Student: The target is replication initiator protein A from Enterobacterales: RESANWAFKTLYERSGSGGSFKKFCFFLRGIIKADDLPEYALCEEAGKDGPLLVMRHRNSSSEPLGGS

The starting binder is a nanobody, numbered sequentially along its chain: QVQLVESGGGVVQTGDSLMLSCTVSGHISGIHVMGWFRQTPRKQREFVAAIIVVLDVAIYGNSVKGRFTVSRDNAKNMVYLRMNSLKPEDTAVYFCAVLTEYTRSVRAPEQYDYWGQGTQVTVSS

In silico complex, binder last:
Amino acid sequence: RESANWAFKTLYERSGSGGSFKKFCFFLRGIIKADDLPEYALCEEAGKDGPLLVMRHRNSSSEPLGGS
Amino acid sequence: QVQLVESGGGVVQTGDSLMLSCTVSGHISGIHVMGWFRQTPRKQREFVAAIIVVLDVAIYGNSVKGRFTVSRDNAKNMVYLRMNSLKPEDTAVYFCAVLTEYTRSVRAPEQYDYWGQGTQVTVSS
């Protein structure tokens, strides 16, 4: 579980959301900006078919949350 | 219209584990976040944990990181909170809640649209 990425439009389709894609992207970018996950850093990267969400395991963590 | 029913609360001893369940029914396709909060009689509701549904990832309150795990079962529309290494300060009424609006504040209880009735967890020393 070192990293993973998904297109925003793929996540939107997976979500089953009744809301607009624009509002979904706003929500997703809010989560990225909060940077609130203990094990993963999130960022947005450009992809072939639009923006990607990238999840990376936090390599710099030395906390005792299950380090080894 | 979403309905939530918690179960699994009880009286346990310091160091014990307990698993809470939340059954989620109704129009579940609009749920963006599934969360757990807790409350003691003299305090505001405290954020415990949440799942961001589309990413299937968890966020935890600082006081429970490393001890609690939130998870869900999509097939059964269930949300779980596994609580390990329980301490007396974990004593509270635990509520499950869901968030159906787009928001950037998943830790804030006022952002959540639907709430269960709560289940009591009591941890003896």

Tutor: Every structure and outcome here is predicted, and none rests on binding measurements.

Student: In the first trial, could changing the binder's histidine 32 to tyrosine and alanine 58 to leucine boost binding?

Tutor: No, predicted binding stays level, so the start remains the incumbent. Tyr32 in CDR1 rests against target Phe27, as histidine does. In CDR2, Leu58 grazes target Glu39 instead of Leu37 and Pro38. The pose shifts, trading contacts without apparent gain.

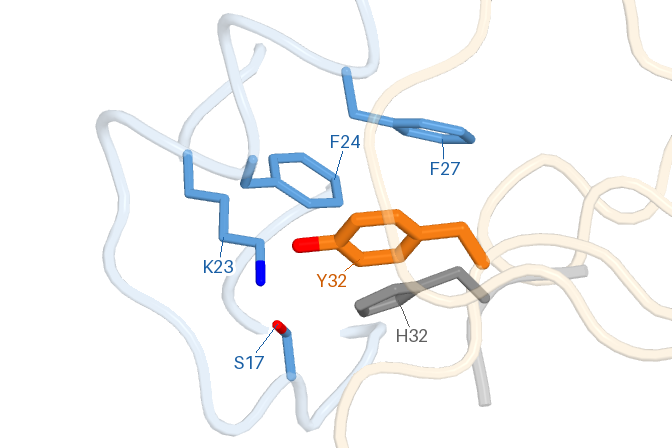
Histidine 32 to tyrosine near target Lys23, Phe24 and Phe27, with the old side chain gray, the new one orange and target residues blue. The close-ups each come from a single predicted structure, whose polar contacts are dashed; the text follows the consensus of the predictions, so the two can differ.

Student: Is complex formation favoured by valine 54 to isoleucine, leucine 99 to isoleucine and arginine 104 to alanine?

Tutor: It is predicted to be unaffected. Ile54 keeps target Leu11 and Ser15 but exchanges Phe24 for Arg14, and position 99 makes no lasting contact either way. Ala104 in CDR3 keeps target Gly30 and loses Phe26, suggesting that the long arginine is dispensable.

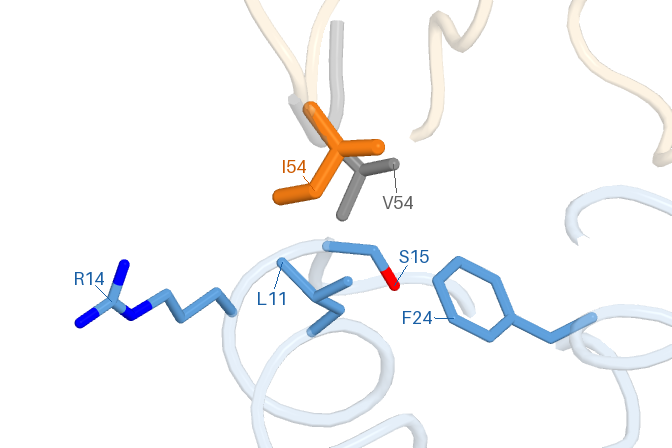
Valine 54 to isoleucine, with target Leu11, Arg14, Ser15 and Phe24.

Student: Should histidine 32 to tyrosine with leucine 55 to glutamine bind worse than the incumbent?

Tutor: Yes, it is expected to bind worse, and no reliable pose emerges. Leu55 in CDR2 normally nestles among target Leu11, Leu28 and Leu53. Since Tyr32 is tolerated in the first trial, the likelier cause is a polar amide in that greasy patch.

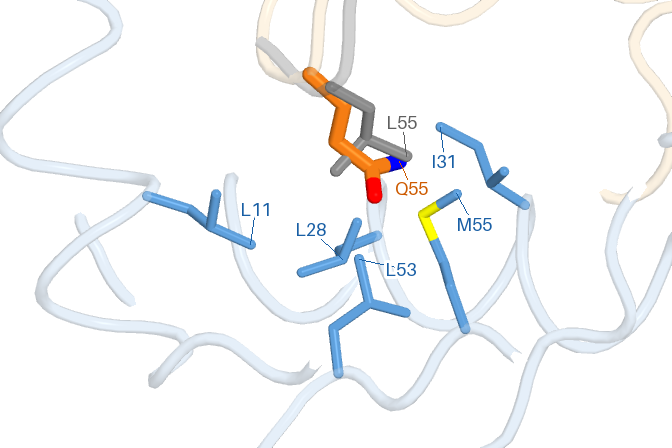
Leucine 55 to glutamine, with target Leu11, Leu28 and Leu53.

Student: Would tyrosine 102 to aspartate with arginine 107 to tyrosine bind more weakly or more strongly?

Tutor: More weakly, by prediction, with no dependable placement. In the incumbent's CDR3, Tyr102 lies against target Lys23, Phe24 and Phe27 and hydrogen-bonds to Ser17, while Arg107 forms a salt bridge with target Asp36. Losing either the ring or the positive charge could be costly.

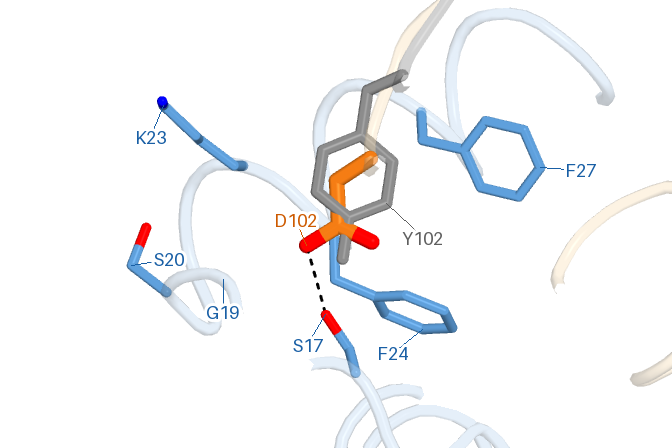
Tyrosine 102 to aspartate, with target Ser17, Lys23, Phe24 and Phe27.

Student: Could tyrosine 102 to phenylalanine with arginine 107 to proline boost binding?

Tutor: No, predicted binding falls, and the pose is uncertain. Phenylalanine keeps the ring but lacks the hydroxyl for target Ser17. Proline cannot pair with target Asp36 and may constrain the loop.

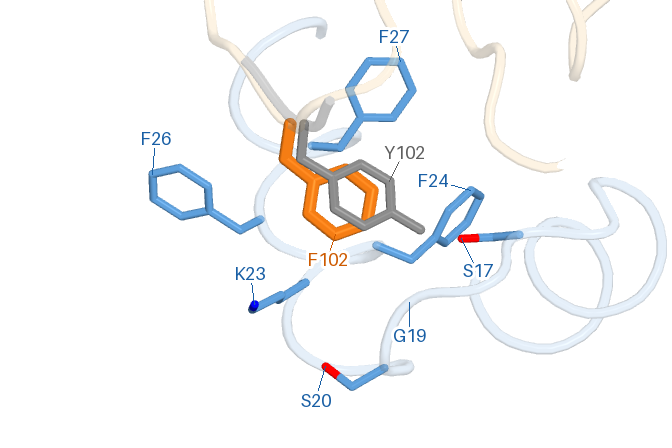
Tyrosine 102 to phenylalanine, with target Ser17, Lys23, Phe24 and Phe27.

Student: Do valine 54 to threonine, tyrosine 102 to valine and arginine 107 to glycine favour the complex?

Tutor: They are predicted to disfavour it, leaving no convincing pose. Threonine brings polarity to a spot beside target Leu11 and Phe24, valine removes the aromatic ring, and glycine removes the salt bridge. Their effects cannot be separated.

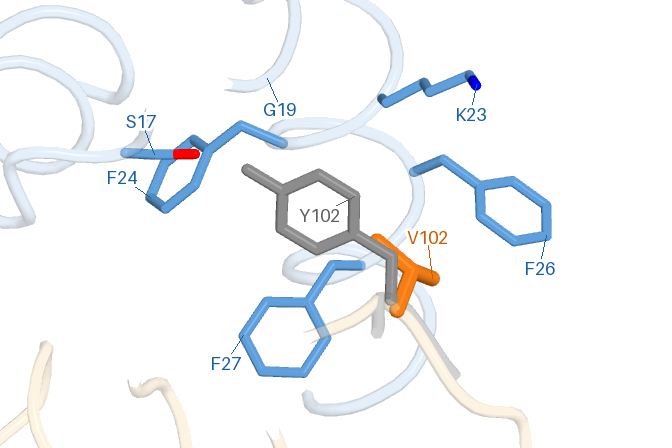
Tyrosine 102 to valine, overlaid on the incumbent's pose, with target Lys23, Phe24 and Phe27.

Student: Should valine 54 to isoleucine, arginine 104 to lysine and arginine 107 to tryptophan bind worse?

Tutor: Yes, modelled binding is worse, with no settled pose. Ile54 and a shortened residue 104 are tolerated in the second trial, and Tyr102 is intact here, so suspicion falls on losing Arg107's pairing with target Asp36.

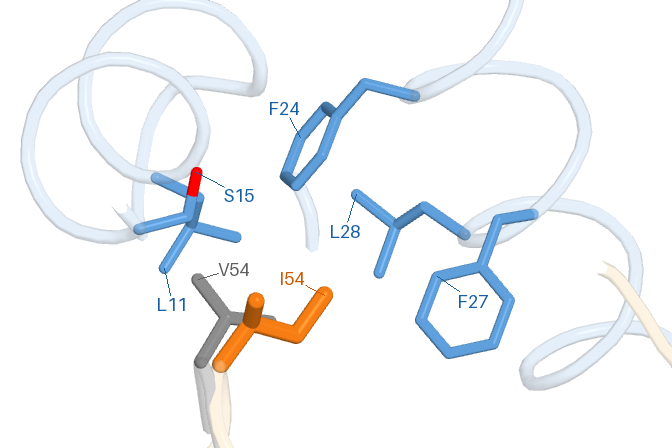
Valine 54 to isoleucine, with target Leu11, Ser15 and Phe24.

Student: Would serine 29 to tyrosine with threonine 103 to lysine weaken or strengthen binding?

Tutor: Probably neither; the predictions are roughly equal. Position 29 only brushes target Ser15 and Gly16, and position 103 target Phe27, before and after. These rim positions seem to have room for larger side chains without profiting from them.

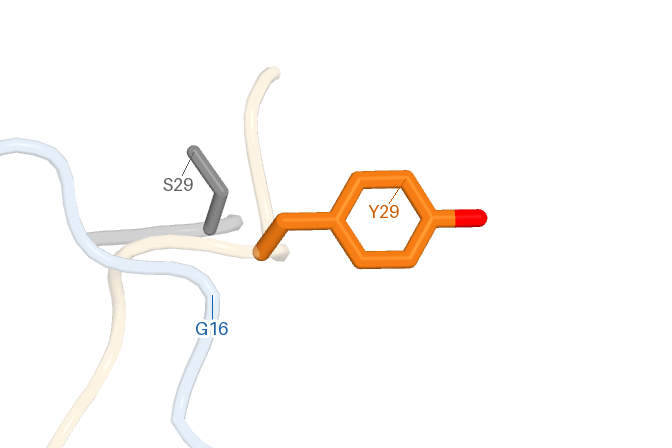
Serine 29 to tyrosine, beside target Gly16.

Student: Could histidine 32 to arginine, tyrosine 102 to tryptophan and arginine 104 to glycine boost binding?

Tutor: Yes, predicted binding improves, and this becomes the incumbent. Arg32 leaves target Phe27 and hydrogen-bonds to the backbone of Gly18. Trp102 bonds to that backbone too, instead of Ser17, and adds target Ser15 while keeping Lys23, Phe24 and Phe27. Gly104 hardly meets the target. A broader ring and two donors holding the target's loop plausibly outweigh some lost CDR2 packing, though no substitution earns credit alone.

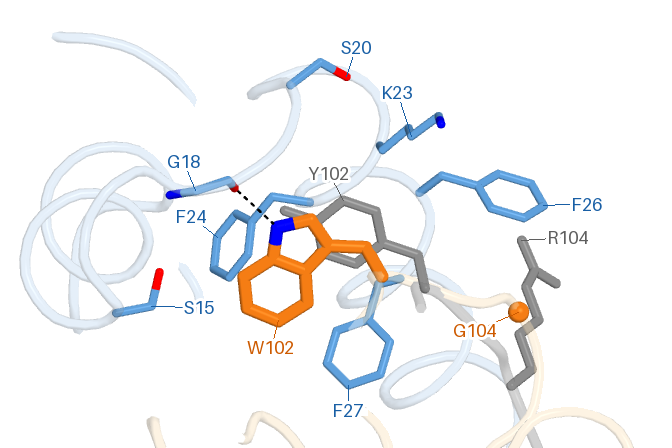
Tyrosine 102 to tryptophan and arginine 104 to glycine, with target Gly18, Lys23, Phe24, Phe26 and Phe27.

Student: Is the complex favoured by alanine 58 to methionine, tryptophan 102 to valine and glycine 104 to valine?

Tutor: It is strongly disfavoured in the prediction, with no trustworthy pose. Positions 58 and 104 are marginal contacts, so the likeliest loss is Trp102. Valine can neither span target Phe24 and Phe27 nor offer a side-chain hydrogen bond.

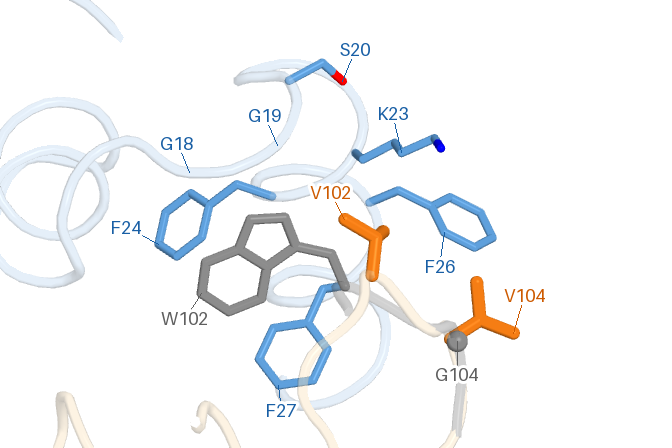
Tryptophan 102 to valine and glycine 104 to valine, overlaid on the incumbent's pose, with target Gly18, Phe24, Phe26 and Phe27.

Student: Should isoleucine 31 to valine, tryptophan 102 to phenylalanine and glycine 104 to arginine bind worse?

Tutor: Yes, it is expected to be worse. Binder position 31 stays off the interface and Arg104 only skims it. The pose moves, Phe102 packs only against target Phe26, and both hydrogen bonds to target Gly18 disappear. A ring without a donor may be insufficient here.

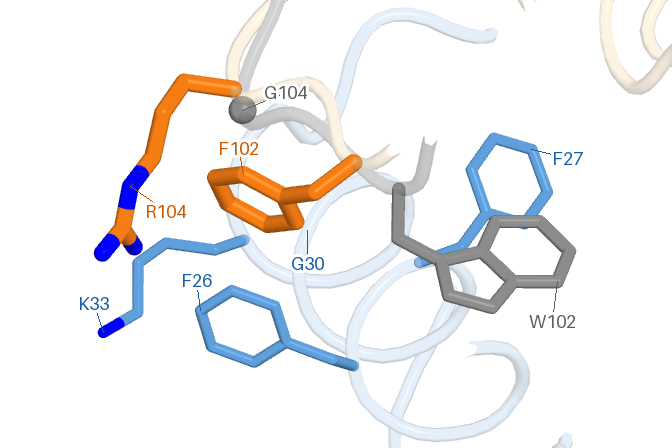
Tryptophan 102 to phenylalanine and glycine 104 to arginine, with the incumbent overlaid on the new pose, near target Phe26, Phe27 and Gly30.

Student: Would valine 57 to isoleucine with arginine 107 to proline bind more weakly or more strongly?

Tutor: Far more weakly, the prediction says, and it cannot be placed reliably. Isoleucine adds bulk where Val57 meets target Leu37, and proline removes the salt bridge to target Asp36. Trp102 apparently cannot compensate.

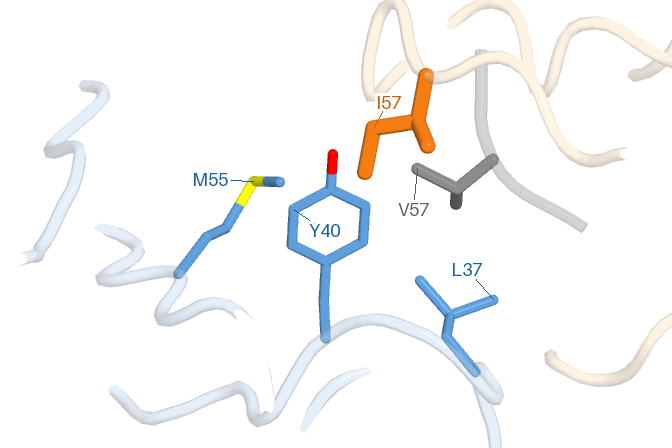
Valine 57 to isoleucine, with target Leu37, Tyr40 and Met55.

Student: Could methionine 34 to leucine with valine 57 to serine boost binding?

Tutor: Yes, computed binding improves, and both carry forward into a new incumbent. Position 34 has no stable target contact either way, and Ser57 touches target Leu37 as valine does. The contacts do not explain the gain.

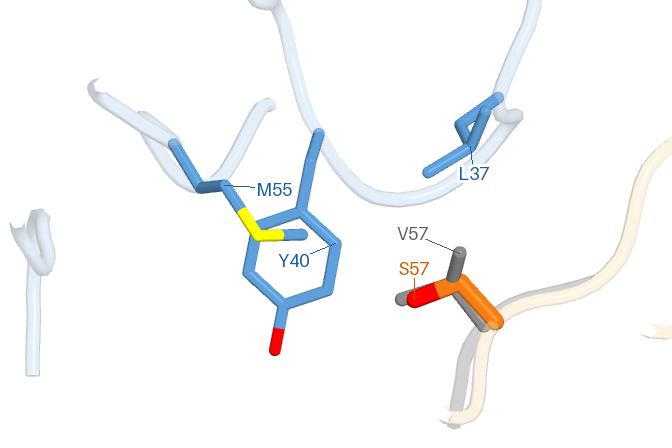
Valine 57 to serine, with target Leu37, Tyr40 and Met55.

Student: Do valine 33 to isoleucine, leucine 55 to asparagine and serine 57 to arginine favour the complex?

Tutor: They are predicted to disfavour it heavily, with no clear pose. Isoleucine enlarges the residue against target Phe27, and arginine puts bulk and charge beside target Leu37. Asparagine, like glutamine earlier, probably suits target Leu11 and Leu28 poorly.

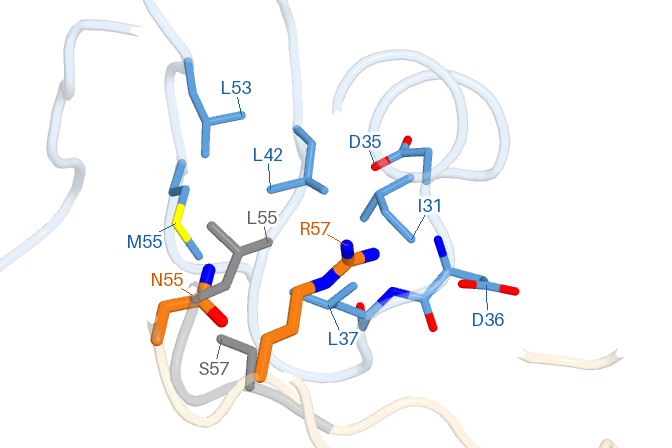
Leucine 55 to asparagine and serine 57 to arginine, overlaid on the incumbent's pose, with target Ile31, Leu37 and Leu53.

Student: Should arginine 32 to methionine, isoleucine 52 to leucine and isoleucine 59 to valine bind worse?

Tutor: Yes, far worse by prediction, and its position is unresolved. Methionine cannot make arginine's hydrogen bond to target Gly18. The other substitutions reshape side chains that fit against the target: Ile52 on Phe27 and Ile31, and Ile59 on Asp36 and Leu37. Any could contribute.

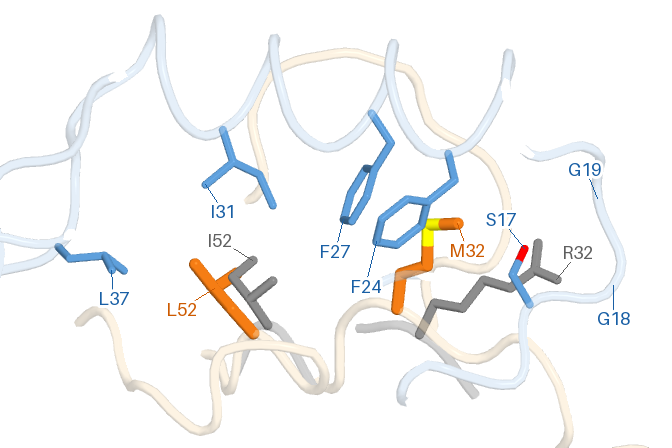
Arginine 32 to methionine and isoleucine 52 to leucine, with target Gly18, Phe27 and Ile31.

Student: Would valine 33 to isoleucine, serine 57 to threonine and isoleucine 59 to arginine weaken or strengthen binding?

Tutor: They are expected to weaken it greatly. Yet all three positions keep their partners, and Arg59 adds a salt bridge to target Asp36, so the contacts leave the drop unexplained. Perhaps the larger side chains crowd the interface, or Arg59 sits badly near binder Arg107, which pairs with the same aspartate.

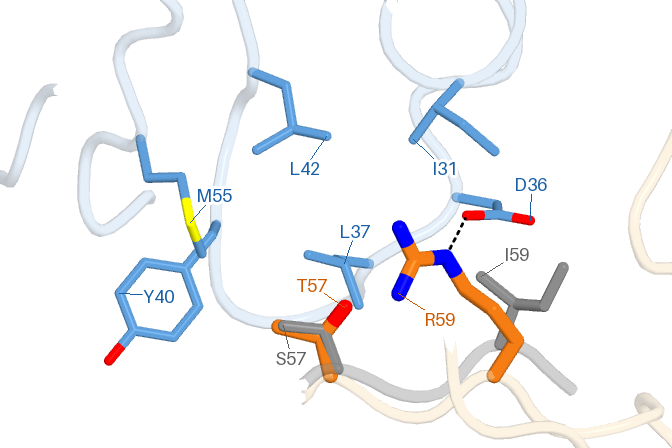
Isoleucine 59 to arginine and serine 57 to threonine, with target Asp36, Leu37 and Tyr40.

Student: Could glycine 30 to serine, threonine 103 to valine and aspartate 113 to asparagine boost binding?

Tutor: Yes, predicted binding rises, and the incumbent takes all three. Binder positions 30 and 113 make no persistent target contact, and Val103 only grazes target Phe26 and Phe27, like threonine. With no new contact to credit, loop shape or the lost negative charge are only guesses.

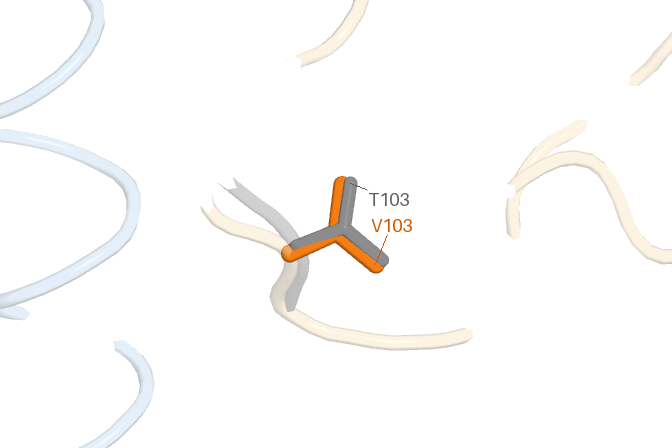
Threonine 103 to valine, with no target residue close enough to draw.

Student: Is the complex favoured by leucine 55 to phenylalanine with valine 103 to proline?

Tutor: It is sharply disfavoured in the model. Phe55 loses target Leu11, keeps Leu28 and reaches Ile31, Leu37, Leu53 and Met55. Pro103 settles against target Phe27, while binder Val33 loses that contact. Broader contact need not mean better fit: the ring may displace its neighbours, or proline may distort CDR3.

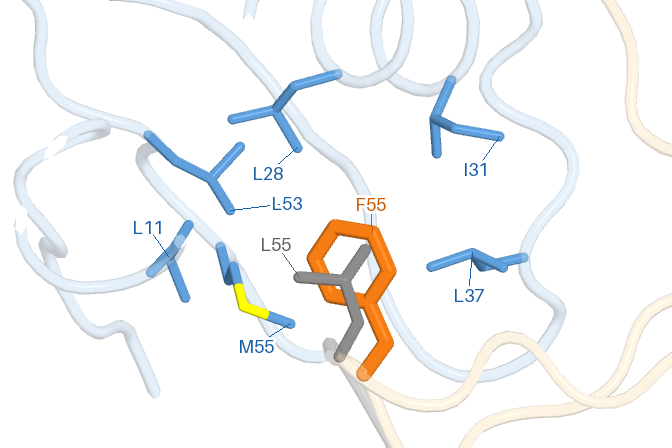
Leucine 55 to phenylalanine, with target Leu11, Leu28, Ile31, Leu37, Leu53 and Met55.

Student: Should arginine 32 to asparagine with serine 57 to valine bind worse?

Tutor: Yes, predicted binding is far worse. Val57 still meets target Leu37, but the shorter Asn32 loses target Gly18 and just brushes Ser17. Binder Trp102 also switches its hydrogen bond from Gly18 to Ser17. Arg32 may help hold that arrangement, though restoring valine could contribute to the drop.

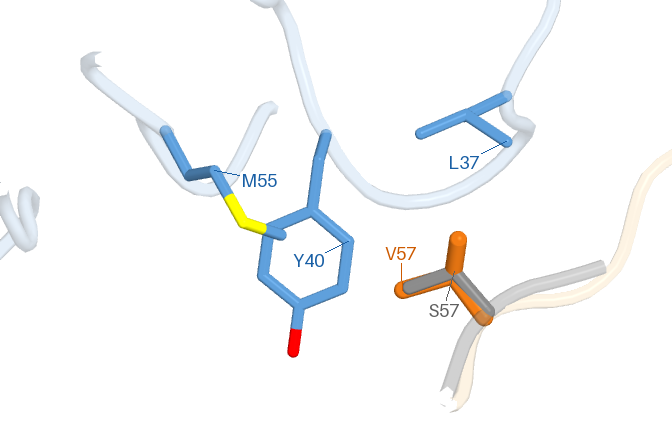
Serine 57 to valine, with target Leu37, Tyr40 and Met55.

Student: Which design comes out best, and what does this target want?

Tutor: The best carries Ser30, Arg32, Leu34, Ser57, Trp102, Val103, Gly104 and Asn113. It is predicted to bind far better than the start, with a moderately confident interface.

Its sequence is: QVQLVESGGGVVQTGDSLMLSCTVSGHISSIRVLGWFRQTPRKQREFVAAIIVVLDSAIYGNSVKGRFTVSRDNAKNMVYLRMNSLKPEDTAVYFCAVLTEWVGSVRAPEQYNYWGQGTQVTVSS

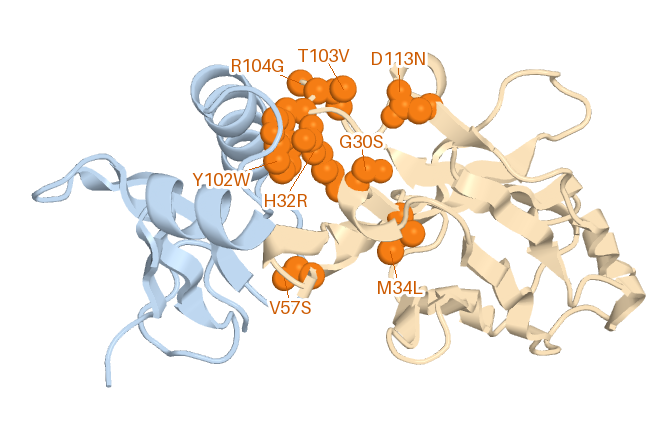
The final complex, with the target pale blue, the binder pale orange and side chains that differ from the start as orange spheres.

Tutor: The predictions favour a large aromatic hydrogen-bond donor at binder position 102, with tryptophan covering target Lys23, Phe24 and Phe27 and joining binder Arg32 on the backbone of target Gly18. They favour arginine at 107 opposite target Asp36, and a small residue at 57 beside target Leu37.

Aliphatic side chains carry the remaining core: binder Val33, Ile52 and Val106 on target Phe27, Val54 and Leu55 on target Leu11, and Ile59 on target Leu37. Binder Tyr60 also rests against target Pro38.

Since substitutions come in groups, individual preferences are inferences. The predictions argue against replacing Arg107, shrinking residue 102, putting an amide or a phenyl ring at 55, enlarging Val33, or adding a charge at 57 or 59.